Side-chain swaps in a nanobody designed against ThiS

The starting design was a 115-residue nanobody directed at the thiamine biosynthesis protein ThiS. Every structure and binding effect described here, however plausible, was computed rather than measured.

Target sequence: MIDLIVNGKPRQAGDNTSLEAYLMTIDVDLKFVAVGYNGEVIQKQNFSKIKLSDGDLLEIVRPVGGGLDLICHQILN

Starting nanobody: QLQLVESGGGLVQAGGSMRLSCAASRNGDFGWVGWHRQAPGKQRELVAKIFDGKPSYADSVKGRFTISRDNTKNTVYLQMNSLKVEDTAVYYCAASDVRTGRKYWGQGTQVTVSS

The two are predicted to dock like this:
Amino acid sequence: MIDLIVNGKPRQAGDNTSLEAYLMTIDVDLKFVAVGYNGEVIQKQNFSKIKLSDGDLLEIVRPVGGGLDLICHQILN
Amino acid sequence: QLQLVESGGGLVQAGGSMRLSCAASRNGDFGWVGWHRQAPGKQRELVAKIFDGKPSYADSVKGRFTISRDNTKNTVYLQMNSLKVEDTAVYYCAASDVRTGRKYWGQGTQVTVSS
Repeated sequence: MIDLIVNGKPRQAGDNTSLEAYLMTIDVDLKFVAVGYNGEVIQKQNFSKIKLSDGDLLEIVRPVGGGLDLICHQILN
Repeated sequence: QLQLVESGGGLVQAGGSMRLSCAASRNGDFGWVGWHRQAPGKQRELVAKIFDGKPSYADSVKGRFTISRDNTKNTVYLQMNSLKVEDTAVYYCAASDVRTGRKYWGQGTQVTVSS
């Protein structure tokens, strides 16, 4: 089991879990989700390329009102 | 800059005990701390970790090794009992910053268990 911090809370995932696989387990719509991985915003085509490790920080945000505008505002602020 | 420094390694006979220490050079907000090891010719493997105050261990060391931390000293410990020749490795301390996810590694300390 690997230990993650997701939106400020402790979470666990199986060994060798990709970011994409993890997102599928938490019932988010991958078409509309925005993901920060250790401070870097990850584009959807790269979700499967990220292998999660112990101590990784995920910030998972569902857009409100139409996409990524809220995420960009929060990151910049 | 933040550094992790391991100490306490050395030579020990099989069946013996040894305690490793890992000190942070500055106070850090570490939500995850752990010990890895790398035996000659093998990949680095996790030995023990503490996350959210909860320790966990690799199967190969359960019941023999104990990880602990002293937050007042910014120090993580690995107590190793009933040592086996197979425990011979370089032991690395690691920690992750809770705010950034940045991981820090020590330089390693050699543990050699002789029969």

Residues were numbered sequentially along each chain, not by an antibody scheme. The nanobody sat across the target strands bearing Asp3, Ile5 and Pro10 and the target loop bearing Asp54 and Gly55. From CDR1, Trp32 lay against both loop residues and hydrogen-bonded to Asp54. From CDR2, Lys49 formed salt bridges with target Asp3 and Asp54 and a hydrogen bond to the Met1 backbone. Nearby, binder Phe51 covered target Asp3, Ile5 and Pro10, and binder Asp52 also met Pro10. From CDR3, Ser96 rested on target Gly55, Val98 rested on target Ile5, and Lys103 hydrogen-bonded to the backbone of target Asp54.

Each variant was built on the current lead, initially the starting design. Swaps always refer to binder residues.

The first swap, Asp52Ser, shortened and neutralized the CDR2 residue lying against target Pro10. Predicted binding worsened, and the swap was dropped. The variant could not be placed reliably on the target, so lost packing against the proline was only a possible explanation.

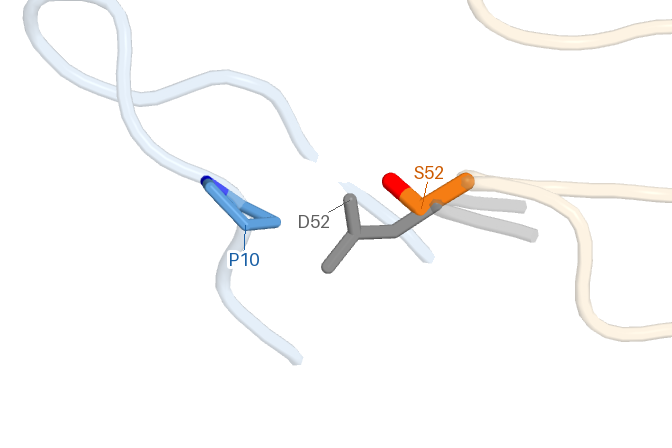
Asp52Ser beside target Pro10, with the old side chain in gray, the new one in orange and target residues in blue, as in all the close-ups. Each close-up shows one of several predicted models, with close polar atoms joined by dashes; the discussion ignores those that don't recur across predictions.

Trp32Asn put a small amide in place of the indole that covered target Asp54 and Gly55 and hydrogen-bonded to Asp54. With it installed, the nanobody was modelled as an inferior binder, and Trp32 stayed. No dependable binding geometry emerged. Asparagine can also donate a hydrogen bond, which suggested that the reach and broad face of the ring mattered.

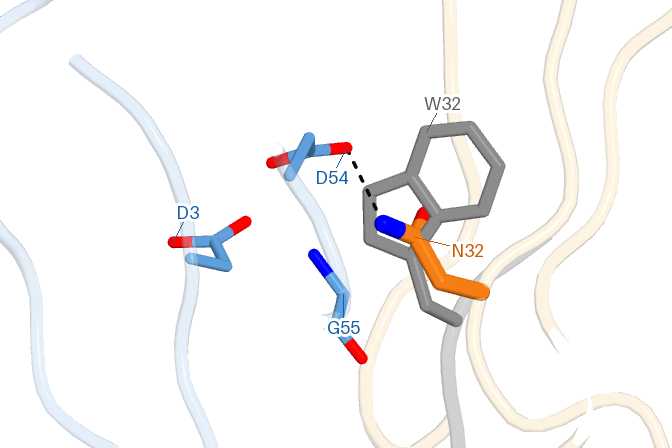
Trp32Asn with target Asp3, Asp54 and Gly55.

Phe51Tyr added a hydroxyl to the CDR2 ring lying over target Asp3, Ile5 and Pro10. With this swap applied, predicted binding was greatly enhanced, and the variant became the current lead. Tyr51 packed against target Asp3, Leu4 and Pro10 and hydrogen-bonded to the backbones of Leu4 and Arg11. A hydroxyl can both donate and accept, so it probably tied the ring to both strands.

The whole nanobody also shifted. Framework Leu46 met target Asp54, while binder Ser96 traded its packing on Gly55 for a hydrogen bond to that residue's backbone and contact with target Leu57. The hydrogen bonds from Trp32 to target Asp54 and from Lys49 to target Met1 were lost. Some of the gain may have come from this new seating.

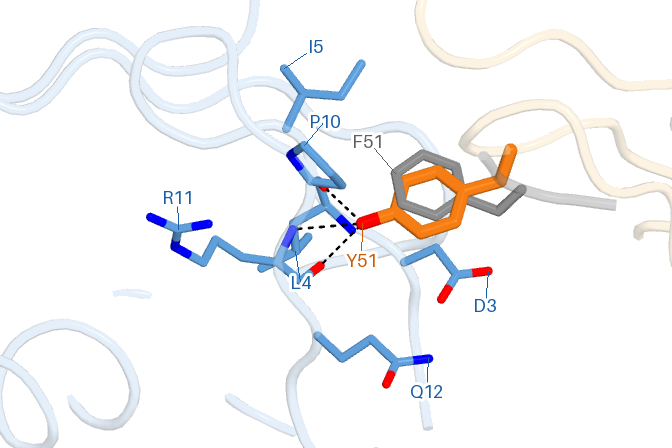
Phe51Tyr among target Asp3, Leu4, Ile5, Pro10 and Arg11.

Lys103Arg exchanged one positive CDR3 side chain for another. In the current lead, the lysine touched target Asn38 and Gly55, hydrogen-bonded to the Asp54 backbone and formed a salt bridge with Asp56. The swap made the nanobody stickier toward the target in the model, and it was carried forward with Phe51Tyr. Arginine kept all the same partners, and binder Trp32 regained its hydrogen bond to Asp54. The broad guanidinium group may have held this acidic loop in a more favorable geometry.

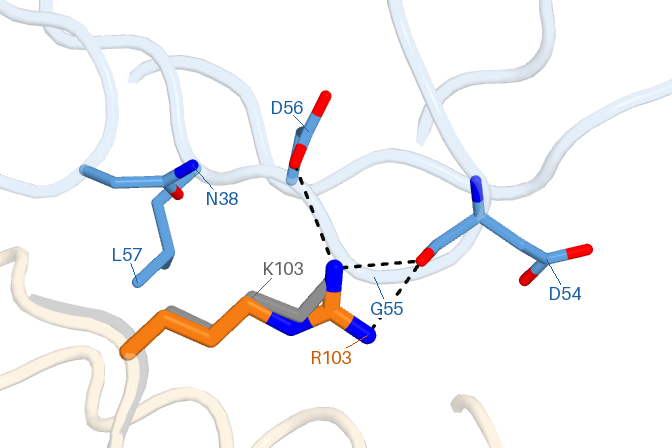
Lys103Arg with target Asn38, Asp54, Gly55 and Asp56.

Arg103Leu placed an uncharged, branched side chain where arginine engaged target Asn38 and the loop from Asp54 to Asp56. Computed binding suffered badly, and Arg103 was retained. The variant had no convincing placement on the target. Leucine's side chain can supply neither a salt bridge nor a hydrogen bond, which likely accounted for the loss.

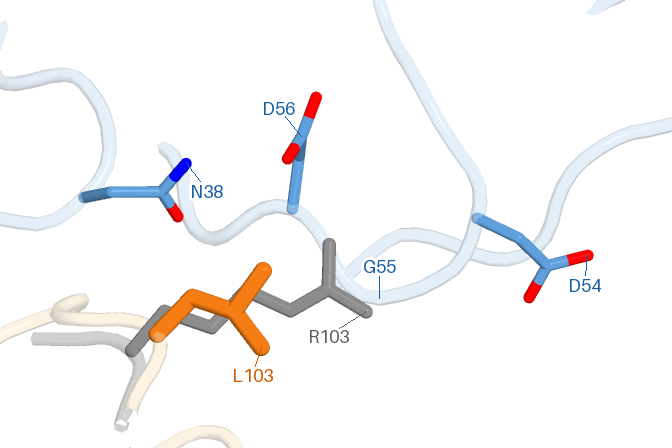
Arg103Leu laid onto the earlier design's pose, with target Asn38, Asp54, Gly55 and Asp56.

Val98Tyr enlarged the CDR3 residue resting on target Ile5. The swap was expected to weaken the complex and was not kept. The tyrosine lay against target Gly8 instead of Ile5. It apparently exchanged a snug fit between two aliphatic side chains for contact with a glycine, which offers little nonpolar surface.

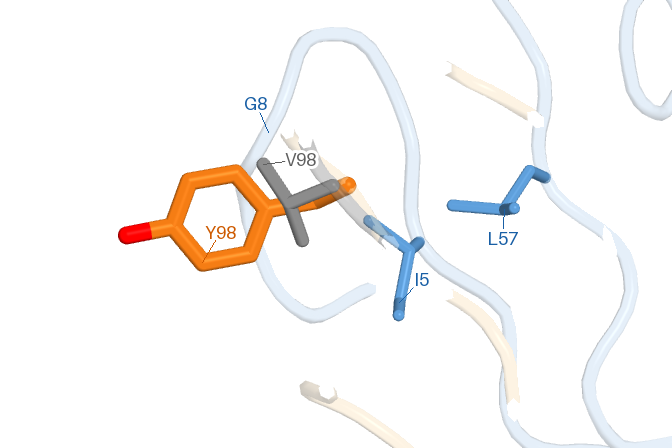
Val98Tyr with target Ile5, Gly8 and Leu57.

Val98Trp brought a still larger ring to the same contact with target Ile5. Here predicted binding worsened sharply, and valine stayed. Tryptophan likewise left Ile5 for Gly8. The penalty grew with ring size, suggesting that this spot suited a compact side chain and that extra hydrophobic bulk could not replace fit.

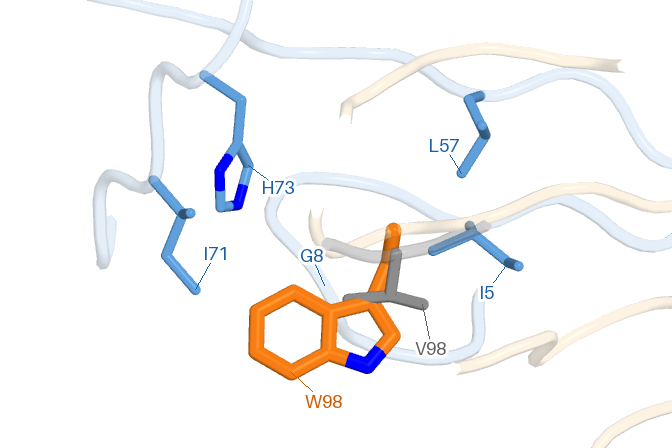
Val98Trp with target Ile5, Gly8, Leu57, Ile71 and His73.

Ser96Gly removed the CDR3 side chain that hydrogen-bonded to the target Gly55 backbone and leaned on Leu57. With glycine installed, the variant was predicted to be a poorer binder and was set aside. Only a glancing contact with Leu57 remained. The missing hydrogen bond was the likely cause, perhaps compounded by a more flexible backbone.

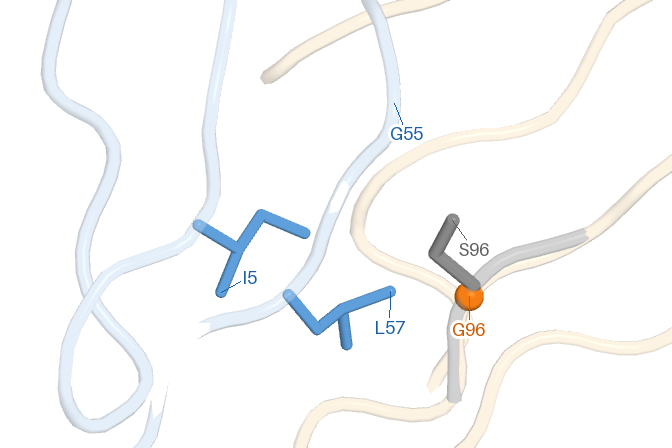
Ser96Gly with target Ile5, Gly55 and Leu57.

Thr100Ile made a CDR3 residue that only grazed target Gln74 larger and nonpolar. With the swap applied, modelled binding was reduced, and the current lead stood. Isoleucine found no lasting partner on the target. So faint an original contact explained little, though threonine may have suited the loop's shape or its exposure to water.

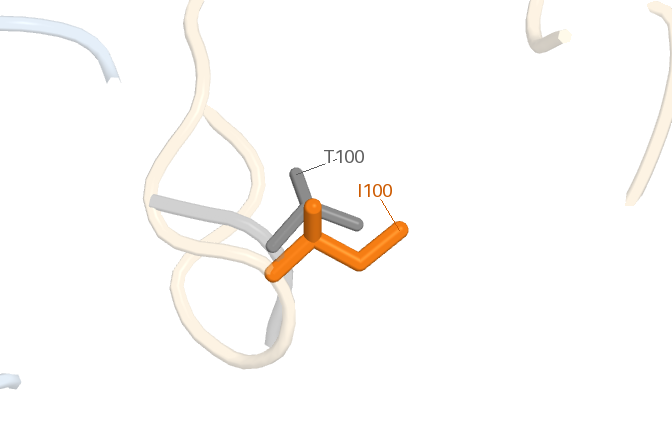
Thr100Ile, with no target residue near enough to be drawn.

Tyr51Leu replaced the ring that covered target Asp3, Leu4 and Pro10 and bonded to the Leu4 and Arg11 backbones. It left the nanobody less sticky in the prediction, so tyrosine stayed. Leucine reached only target Asp3 and Ile5, and neighboring binder Asp52 came away from Pro10. Nonpolar packing alone seemed unable to stand in for the hydrogen-bonded ring.

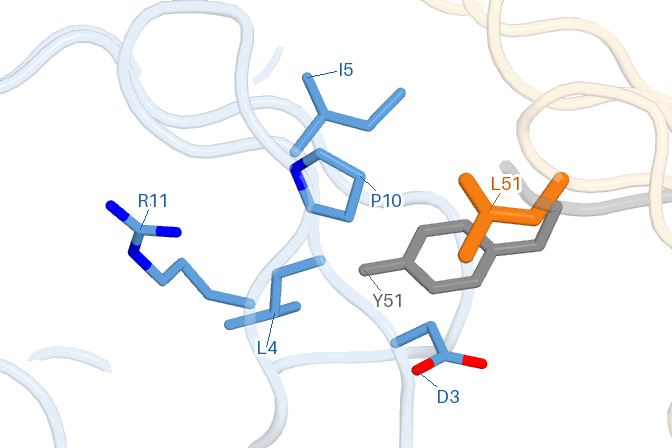
Tyr51Leu with target Asp3, Leu4, Ile5, Pro10 and Arg11.

Tyr51Lys introduced a flexible, positive side chain where the ring lay on target Asp3, Leu4 and Pro10. Predicted binding suffered heavily, and the swap was discarded. No trustworthy arrangement of the complex was found. Although lysine could in principle pair with Asp3, it presumably reproduced neither the flat packing surface nor the precisely held hydroxyl.

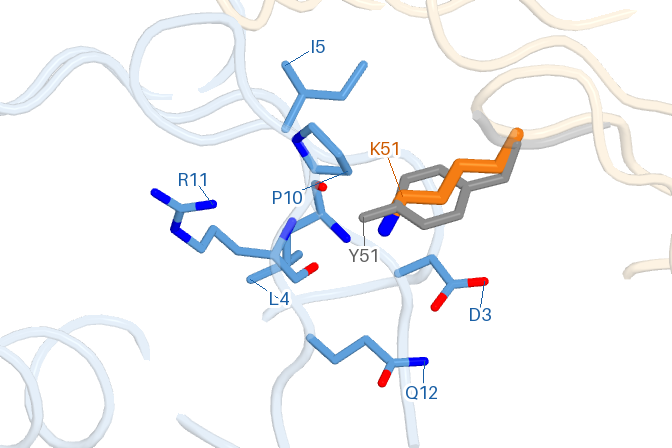
Tyr51Lys laid onto the earlier design's pose, with target Asp3, Leu4, Ile5, Pro10 and Arg11.

Tyr51Trp substituted a larger aromatic group for the phenol that linked the target Leu4 and Arg11 backbones. It was expected to weaken the complex greatly and was not adopted. The indole covered target Asp3, Ile5 and Pro10, as the original phenylalanine had, but made neither backbone bond, and binder Asp52 lost its contact with Pro10. This pointed to tyrosine's particular shape and hydroxyl, more than aromatic character, as what the site favored.

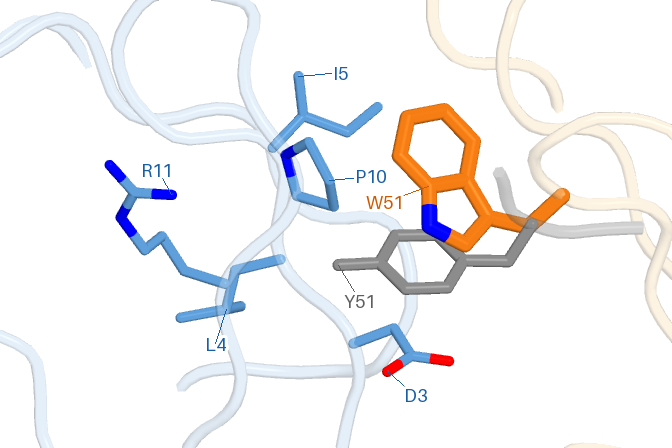
Tyr51Trp with target Asp3, Leu4, Ile5, Pro10 and Arg11.

Gly101Asn added a side chain to a CDR3 residue whose backbone hydrogen-bonded to that of target Gly39. Computed binding held about level, and the current lead kept glycine. The backbone bond survived, and asparagine also touched and hydrogen-bonded to target Glu59. The new bond may only have repaid the cost of taking both polar groups out of water.

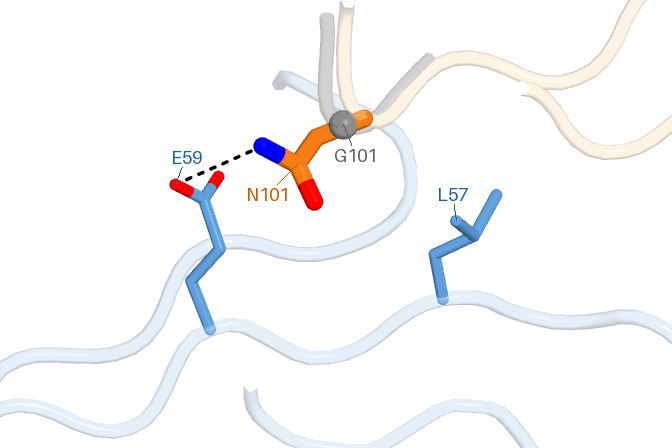
Gly101Asn with target Leu57 and Glu59.

Arg102Lys preserved the charge of a CDR3 residue that lightly brushed target Asn38, Gly39 and Leu57. With lysine installed, the variant was modelled as a roughly equivalent binder and was not carried forward. Lysine skimmed the same residues, along with target Asn77. The guanidinium group itself therefore seemed dispensable here.

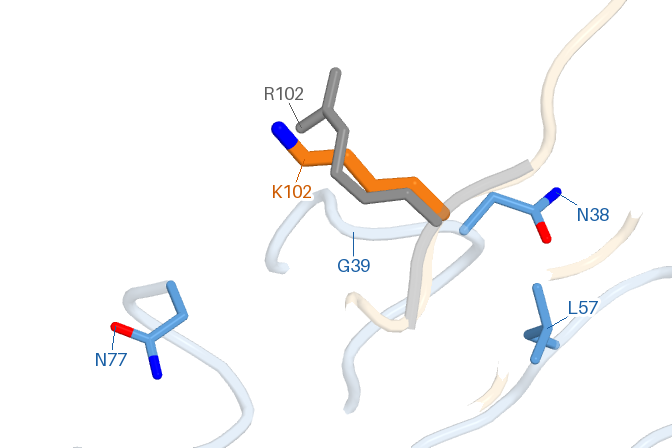
Arg102Lys with target Asn38, Gly39, Leu57 and Asn77.

Trp32Asp put a carboxylate where the indole hydrogen-bonded to target Asp54 and covered it and Gly55. With this swap applied, predicted binding was severely reduced, and tryptophan stayed. Asp32 still touched Gly55 but sat close to the like charge of Asp54. Binder Leu46 and Lys49 stopped packing against Asp54, and Arg103 lost its bond to that residue's backbone, although binder Arg102 settled onto target Asn38. Repulsion added to the loss of the ring would explain why aspartate fared worse than asparagine had.

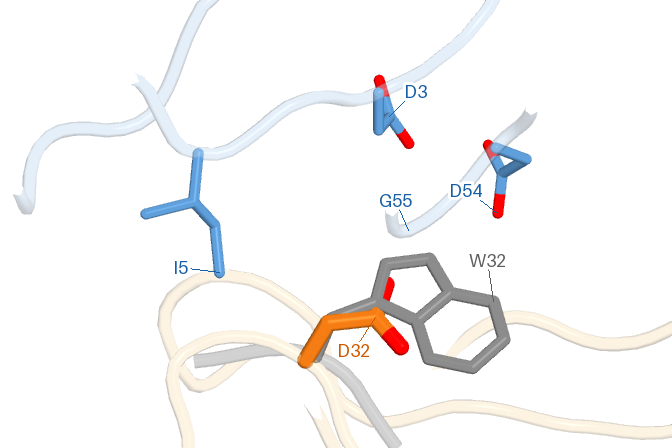
Trp32Asp with target Asp3, Ile5, Asp54 and Gly55.

Thr100Leu replaced the threonine at the fringe of target Gln74 with a longer, nonpolar residue. In the model it rendered the nanobody less sticky, and the current lead was unchanged. Like isoleucine, leucine made no persistent target contact. The contacts again gave little explanation, but both results fitted a position where added hydrophobic surface had nothing to bury itself against.

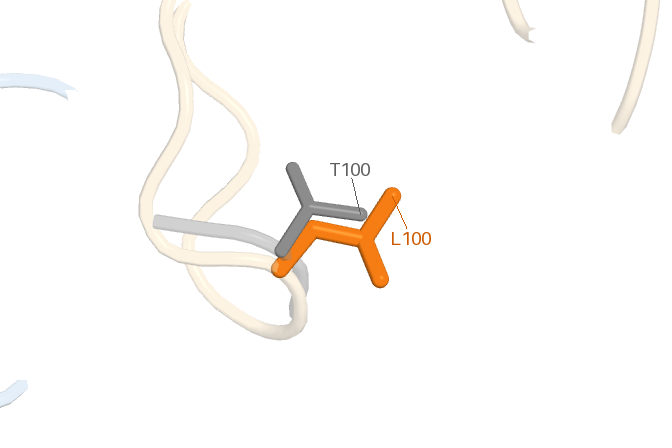
Thr100Leu, with no target residue close enough to appear.

Tyr51Asn set a short polar side chain in place of the ring that spanned target Asp3, Leu4 and Pro10 and reached the Arg11 backbone. Predicted binding suffered, and Tyr51 was kept. Asparagine touched and hydrogen-bonded to Asp3 alone. It was probably too short to bridge the two strands, and the local bond did not appear to compensate.

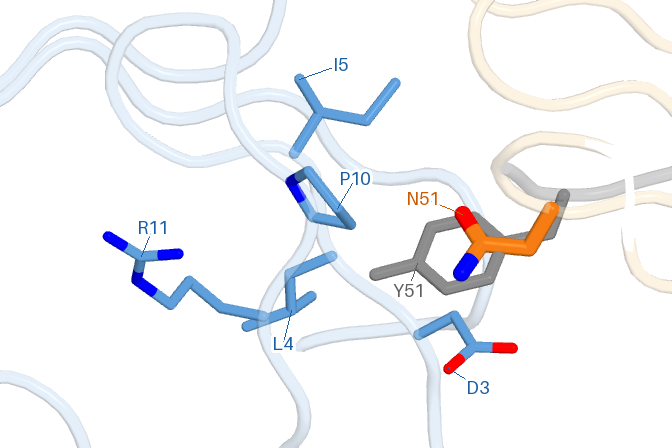
Tyr51Asn with target Asp3, Leu4, Ile5, Pro10 and Arg11.

Arg102Val removed both length and charge from the residue skimming target Asn38, Gly39 and Leu57. The swap was expected to weaken the complex and was dropped. Valine made the same faint contacts, so these did not explain the result. Since lysine had been tolerated, a long, positive side chain may have helped near this acidic surface, or valine's branching may have disturbed the loop.

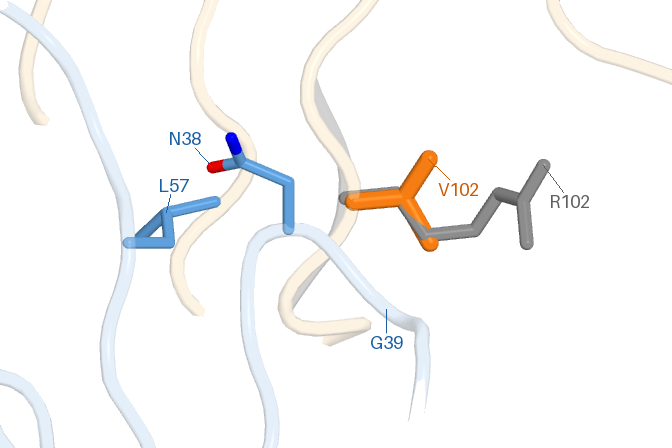
Arg102Val with target Asn38, Gly39 and Leu57.

The best design overall was Phe51Tyr/Lys103Arg. It was predicted to bind far better than the starting nanobody, and its interface was modelled with confidence.

Final nanobody: QLQLVESGGGLVQAGGSMRLSCAASRNGDFGWVGWHRQAPGKQRELVAKIYDGKPSYADSVKGRFTISRDNTKNTVYLQMNSLKVEDTAVYYCAASDVRTGRRYWGQGTQVTVSS

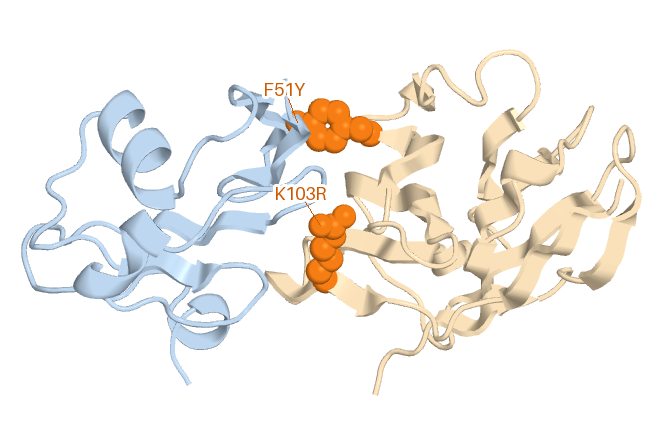
The whole final complex, with the target in pale blue, the binder in pale orange and the Phe51Tyr/Lys103Arg side chains as orange spheres.

Taken together, the predictions favored a binder that hydrogen-bonded to the backbone of ThiS and complemented its aspartates. On the strands, that meant tyrosine at binder position 51, reaching target Leu4 and Arg11, supported by Asp52 against target Pro10 and a compact Val98 against target Ile5. Around the target loop from Asp54 to Asp56, they favored the broad ring of Trp32, the small hydroxyl side chain of Ser96 and a positive residue at 103, with arginine ahead of lysine. The final model also included Lys49 bridging target Asp3 and Asp54, Leu46 against Asp54, and the Arg99 backbone bonded to target Gln74, though none of these binder positions was varied. Position 101 kept its backbone bond to target Gly39 as either glycine or asparagine, and position 102 accepted arginine or lysine.

The predictions argued against small polar residues at 32, especially a negative one beside target Asp54, and against every alternative to tyrosine tried at 51. They also disfavored serine at 52, glycine at 96, bulky rings at 98, and aliphatic replacements for the polar or charged residues at 100, 102 and 103.